Designing a minibinder for a Chloroflexales cupin

How can a small helical protein grip a surface where polar groups and oily side chains lie side by side? This site, on the Cupin 2 conserved barrel domain protein from Chloroflexales, combines strands, charged loops and a proline-rich tail. Polar groups that give up water need new partners, while nonpolar ones need a close fit.

The target sequence is: MNIEEVLHKVQHDGPATSINSEQLNVNLLHLSQGASIPQHINDELDVLFVVIQGTCKLFVDNQTTVLRTGMAAVVPAGRVRALRCTIGPLVYLTCHRRRAPLMPKIPERN

The starting binder, 91 residues long, is: MSEKIKIIKKILEELKKEPEKLKSEIVDKLFKLIKEAVKERVKDKKFAEKFYELIKEIKKEAILYLAGERTDLLEIIEILEKIIEEVEKEQ

All structures and binding outcomes here are computed, not measured. Each mutant is built on the best design so far, the current lead, and compared with it. Substitutions are always in the binder.

In a binder loop, E69 hydrogen-bonds to target H40 and N42, touches V47 and forms a salt bridge with R81, while binder T71 hydrogen-bonds to target N27. Could E69->D/T71->D strengthen binding? Result: no, predicted binding weakens. D69 keeps target N42 and R81 but loses H40 and V47, and D71 turns to target N20, N25 and R98. The shorter acid may reach too little, though either substitution could be responsible.

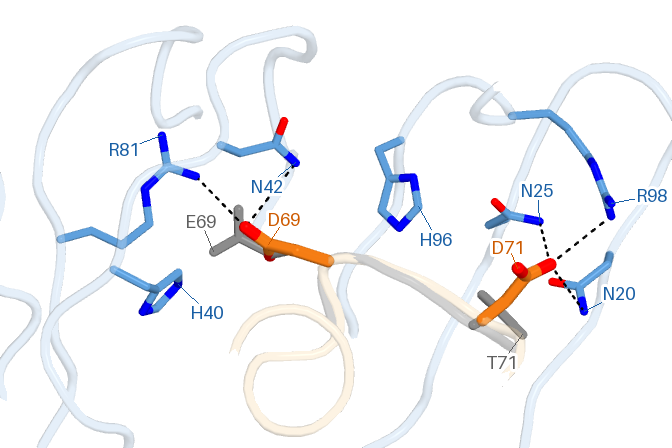
E69->D/T71->D near target N20, N25, H40, N42, R81 and R98, with old side chains gray, new ones orange and target residues blue. In every panel, a dashed line is a polar contact in that particular model; some don't hold up in repeat predictions, and the text doesn't count them.

Binder K60, on helix 3, has no steady target contact. What should we expect from K60->R? Result: predicted binding is comparable. Arginine finds no lasting partner in this model either.

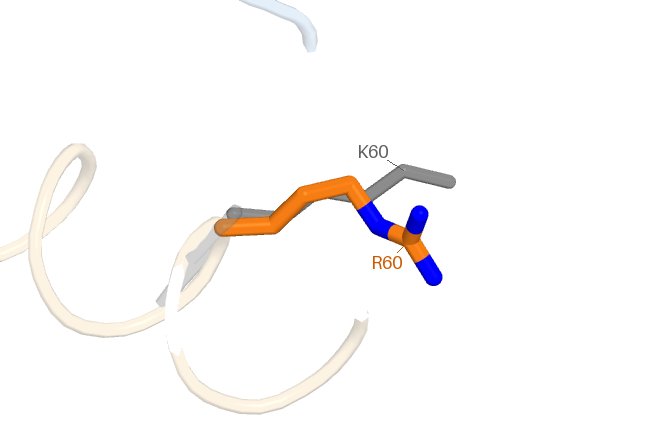
K60->R, with no target residue close enough to draw.

Binder Y65 rests on target P15, and I79, on helix 4, lies against target L102 and P104. How does Y65->L/I79->W affect the favourability of binding? Result: it is predicted to change little. Tryptophan also reaches target I106, but leucine only grazes P15, so gain and loss may cancel.

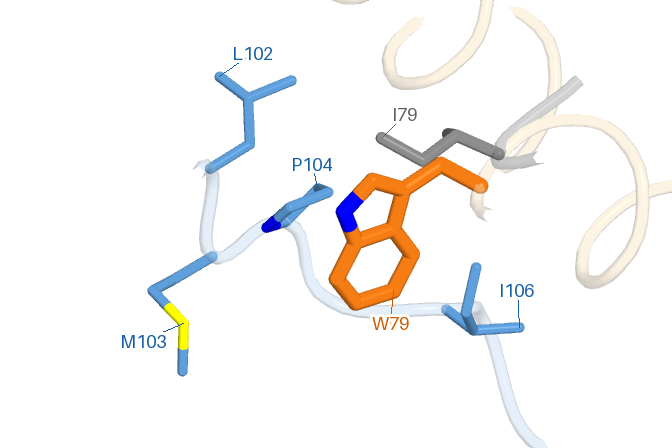
I79->W beside target L102, M103, P104 and I106.

Binder F47 covers target P107, E108 and R109, while L66 brushes target P15, L29 and I37. Could F47->L/L66->I tighten the complex? Result: no, binding is expected to stay level. L47 gives up only target R109 and I66 remains marginal, suggesting the aromatic ring is dispensable.

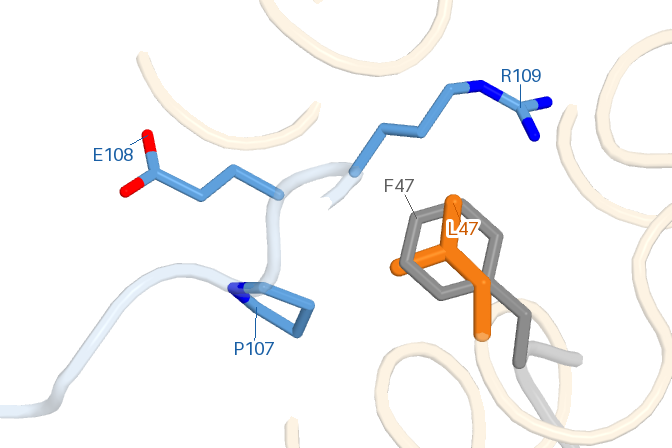
F47->L beside target P107, E108 and R109.

Binder S24, on helix 2, skims target P38, while E61 pairs with target R99 and touches L102. What is the outlook for S24->P/E61->Q? Result: binding is predicted to improve, and this mutant becomes the current lead. P24 settles against target P38. Q61 keeps target L102 without the salt bridge, and the backbone of binder E69 now hydrogen-bonds to target R99. Better packing or a reseated loop could explain the gain.

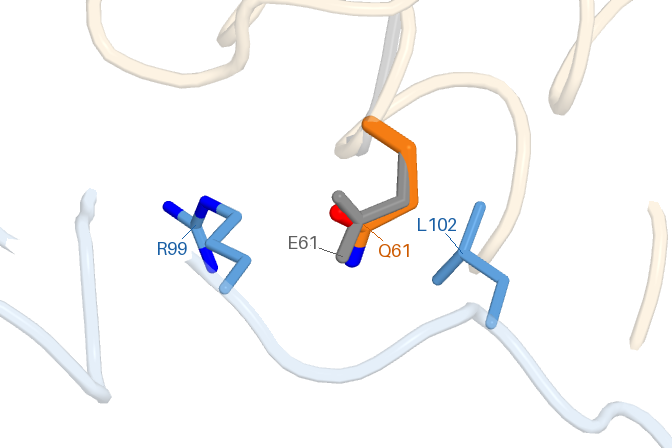
E61->Q near target R99 and L102.

Binder Y65 lies on target P15, and E86 touches target I106 near the like-charged E108. Which way does Y65->N/E86->Y move binding? Result: its predicted favourability goes down. Y86 keeps target I106, but N65 scarcely reaches P15, and binder E69 loses its packing against target R81. These losses may outweigh any relief from repulsion.

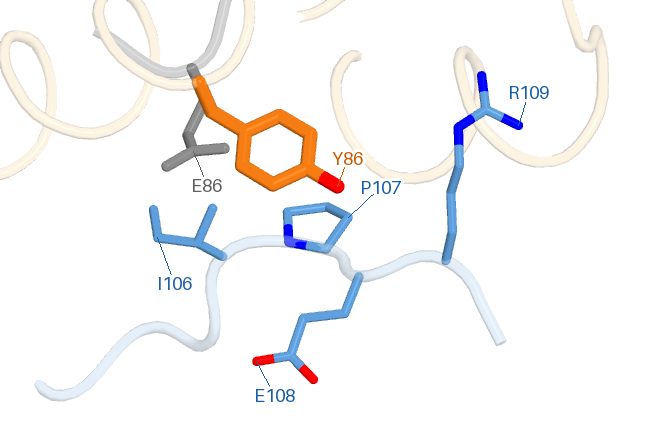
E86->Y near target I106, P107, E108 and R109.

In the current lead, F47 still covers target P107 through R109, and K60 has no steady partner. Could F47->L/K60->R boost affinity? Result: yes, it is predicted to, and both substitutions are carried forward. L47 retains target P107 and E108, while R60 now forms a salt bridge with target E44 and hydrogen-bonds to the I41 backbone. These bonds are a plausible cause. Neither substitution appeared to help in the starting design, so context seems to matter.

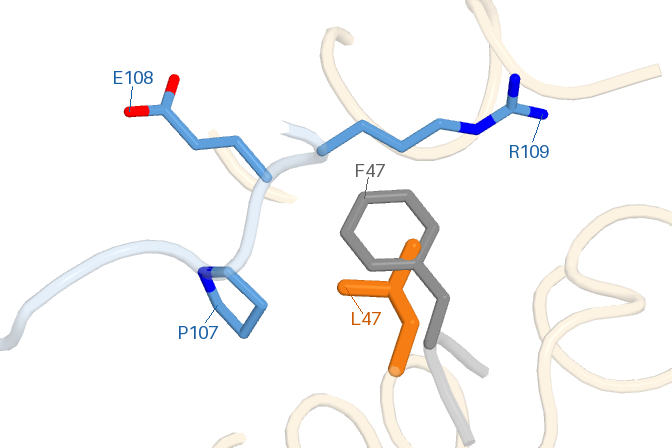
F47->L against target P107, E108 and R109.

Binder L64 lies against target N42, and E69 contacts target H40, N42, V47, R81 and R99. What do we expect of L64->K/E69->D? Result: predicted binding is severely impaired. K64 pairs with target E44 but sits near the positive R99, and binder R60 loses both its bonds. D69 no longer reaches target V47. Lysine may be competing with R60 while the shorter acid loosens the loop.

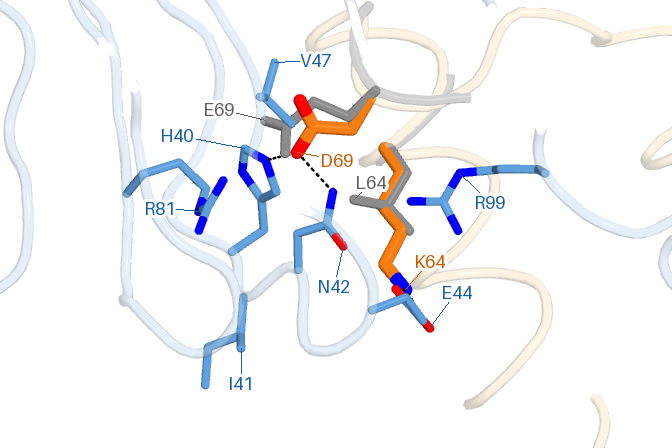
L64->K/E69->D among target H40, N42, E44, V47, R81 and R99.

Binder E20 touches target H12, and I79 meets target L102 and P104. How does binding respond to E20->A/I79->V? Result: it is essentially unaffected in the prediction. Both smaller residues keep those partners, which may be enough despite some lost packing nearby.

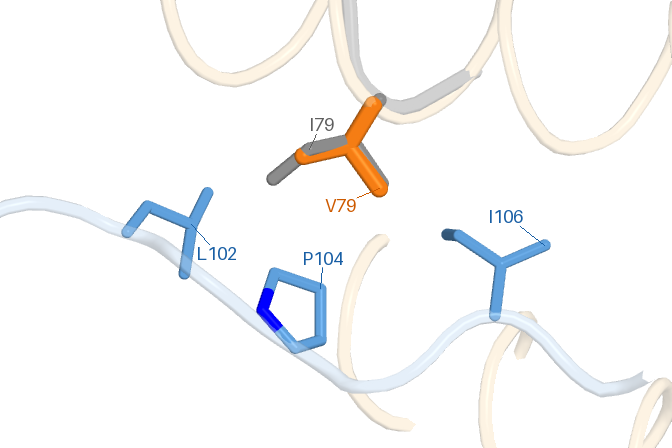
I79->V near target L102, P104 and I106.

Beside binder E69 and its network around target H40, N42 and R81, R70 lies against target L102 and the like-charged R99. Could E69->S/R70->I improve binding? Result: no, computed binding falls sharply. S69 has only a backbone hydrogen bond to target H96, I70 keeps only target R99, and binder R60 loses its salt bridge. Dismantling the glutamate's network probably costs more than removing a repulsion saves.

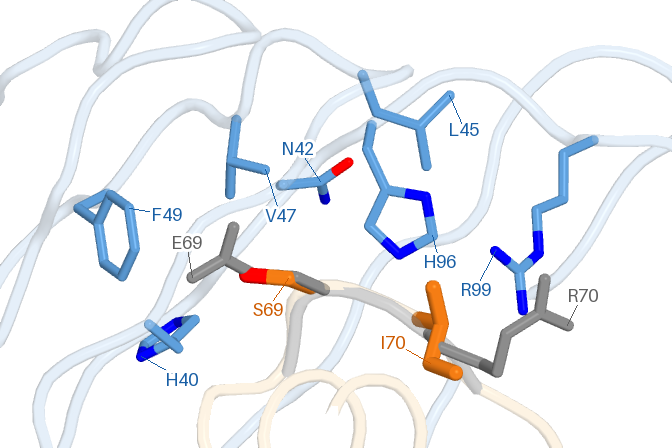
E69->S/R70->I near target H40, N42, V47, F49, H96 and R99.

Binder A67, at the end of helix 3, presses on target H40. What outcome would you expect from A67->G? Result: predicted binding improves, making this mutant the current lead. The G67 backbone hydrogen-bonds to target Y92, binder L64 gains target H40, and binder E69 trades packing on H40 for target F49. Removing the methyl group may let the turn sit closer to the strands.

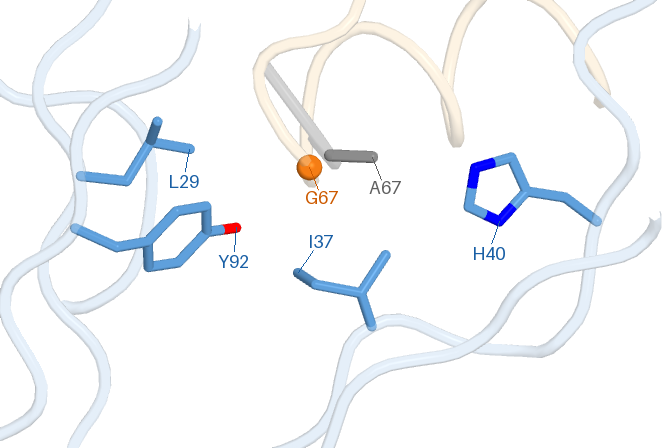
A67->G near target L29, I37, H40 and Y92.

Binder R60 bonds to target E44 and the I41 backbone. What does R60->D do to the favourability of binding? Result: it drops steeply in the prediction. Aspartate makes no steady contact, and its negative charge is probably unwelcome near target E44.

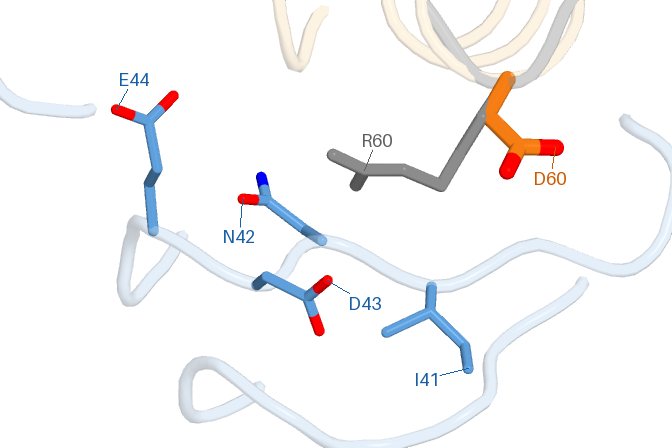
R60->D near target I41, N42, D43 and E44.

Binder P24 rests on target P38, and K82 on target I106. Could P24->H/K82->L raise affinity? Result: no, it is expected to lower it. Both partners are kept, so the local contacts do not explain this. Elsewhere, binder G67, G68 and T71 lose hydrogen bonds to target Y92, H96 and N27, respectively, and the loop's replacement contacts may not compensate.

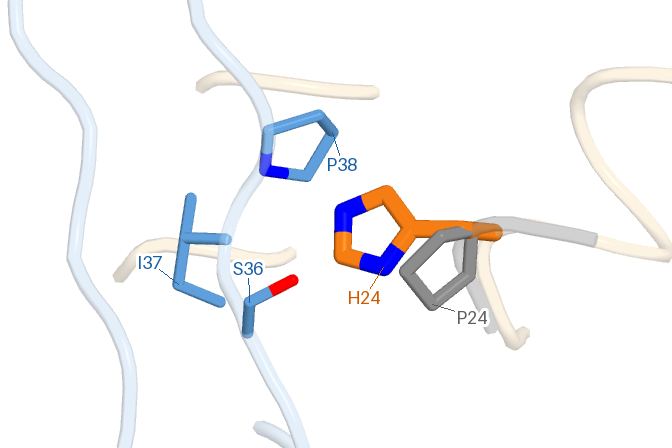
P24->H beside target S36, I37 and P38.

Return to binder R60, which holds target I41 and E44. What should R60->S bring? Result: modelled binding is impaired, though less so than with aspartate. Serine only grazes target I41. The comparison suggests that losing arginine's bonds is one cost and reversing its charge another.

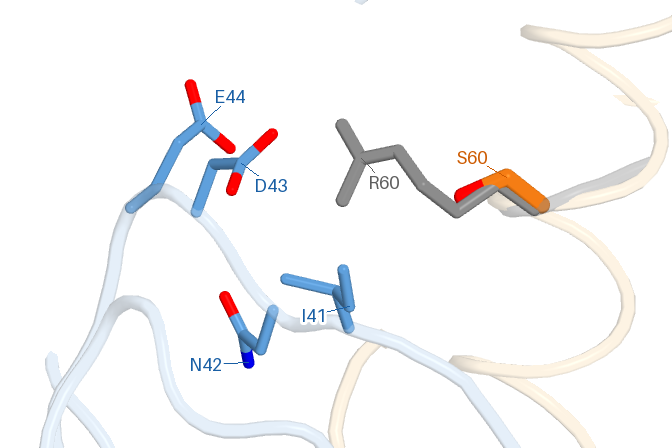
R60->S near target I41, N42, D43 and E44.

Binder I79 sits against target L102 and P104. How is binding affected by I79->V alone? Result: it is predicted to hold steady. Valine keeps both partners, although binder R70 and E75 lose some packing on the tail. With tryptophan also tolerated in an earlier pair, size seems to matter little here.

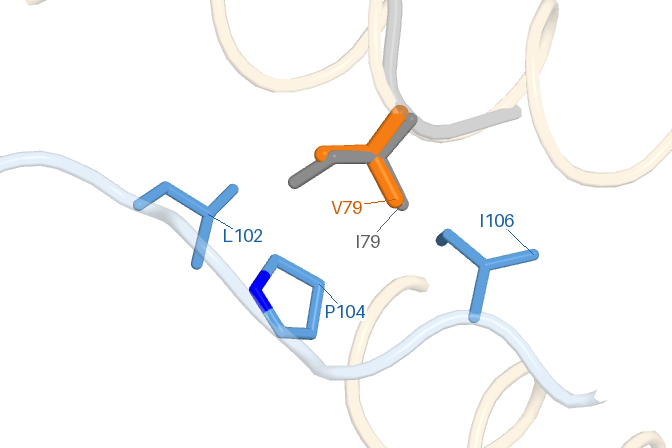
I79->V beside target L102, P104 and I106.

On helix 4, binder I76 just brushes target L102, and binder I83 target I106. Could I76->V/I83->L increase affinity? Result: no, computed affinity stays level. Both replacements remain at the fringe of the interface, where conservative changes probably count for little.

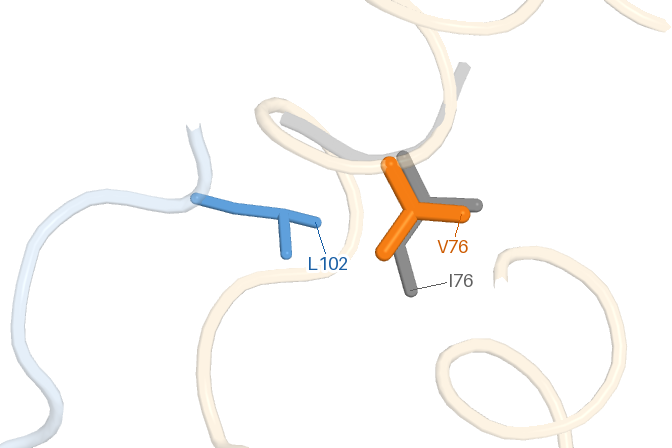
I76->V near target L102.

Binder E20 touches target H12, and the G67 backbone bonds to target Y92. What is the forecast for E20->H/G67->L? Result: binding is expected to be weaker. H20 keeps target H12, and L67 keeps Y92 while adding target I37, H40, F49 and L83. Yet binder G68 loses its bond to target H96. The bulk may displace the turn, though a cost from H20 cannot be excluded.

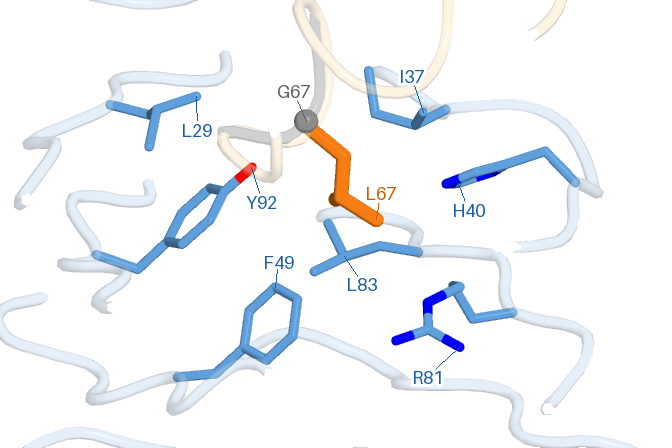
G67->L among target L29, I37, H40, F49, L83 and Y92.

Binder L64 contacts target H40 and N42, and E90 forms a salt bridge with target R109. How does L64->I/E90->M shift the favourability of binding? Result: it is predicted to fall a long way. I64 loses target H40, M90 touches R109 without the charge pairing, and binder R60 loses its bridge to target E44. Damage at two separate patches may add up.

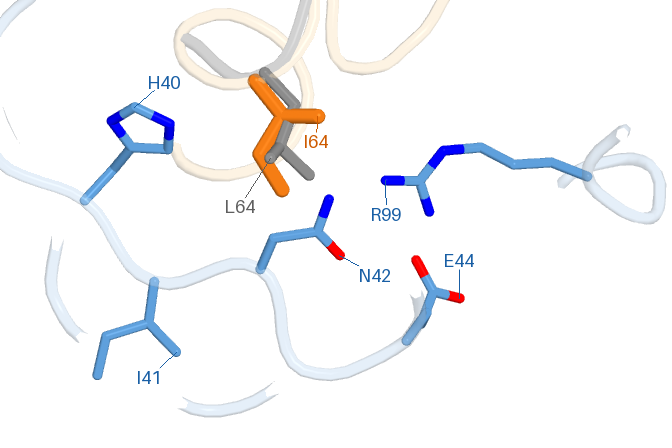
L64->I near target H40, I41, N42, E44 and R99.

Binder K50, on helix 3, leans on target P107. Could K50->R enhance binding? Result: no, predicted binding stays level. Arginine offers the same charge and a similar hydrocarbon stem, and makes the same contact.

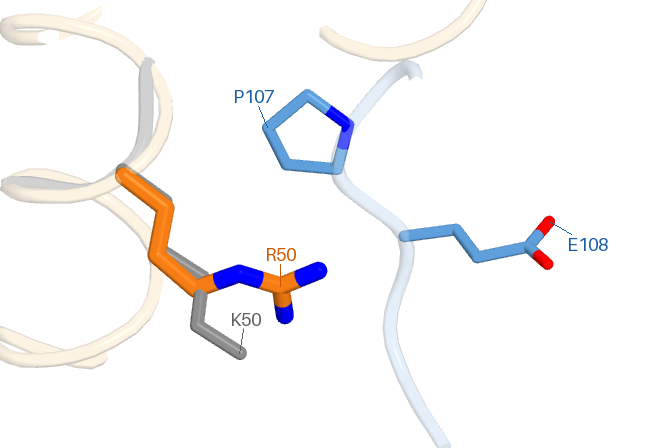
K50->R near target P107 and E108.

The best design overall carries S24->P/F47->L/K60->R/E61->Q/A67->G. It is predicted to bind far better than the start, with a confidently modelled interface.

Its sequence is: MSEKIKIIKKILEELKKEPEKLKPEIVDKLFKLIKEAVKERVKDKKLAEKFYELIKEIKRQAILYLGGERTDLLEIIEILEKIIEEVEKEQ

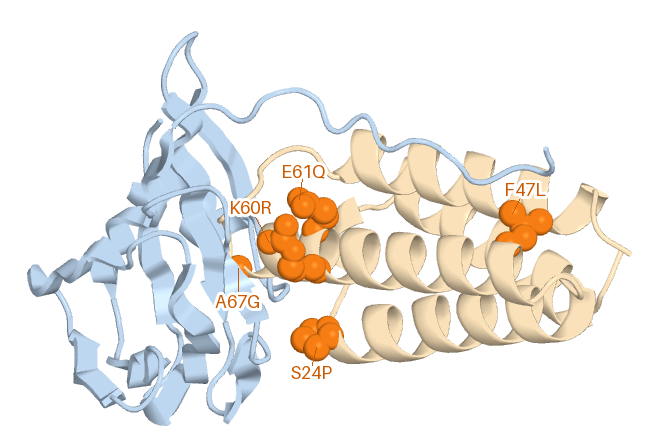
The final complex, with the target pale blue, the binder pale orange and side chains that differ from the start as orange spheres.

What, then, does this target want? The predictions favor a compact turn against its strands, with binder G67 and G68 offering backbone hydrogen bonds to target N27, Y92, T94 and H96, followed by a glutamate at 69 long enough to span target H40, N42, V47 and R81. They favor arginine at binder position 60, facing target I41 and E44, and leucine at 64, although that leucine is only ever replaced alongside another residue. Binder P24 and Q61 are supported as a pair. Along the target's tail, from L102 to P107, binder L47, F51, L54 and I79 supply nonpolar packing, with some freedom of size at 47 and 79.

The predictions argue most directly against a short polar or acidic residue at 60. With less certainty, because the evidence comes from paired substitutions, they also disfavor shortening E69, adding bulk at 67, placing asparagine at 65 and giving up the bridge from binder E90 to target R109.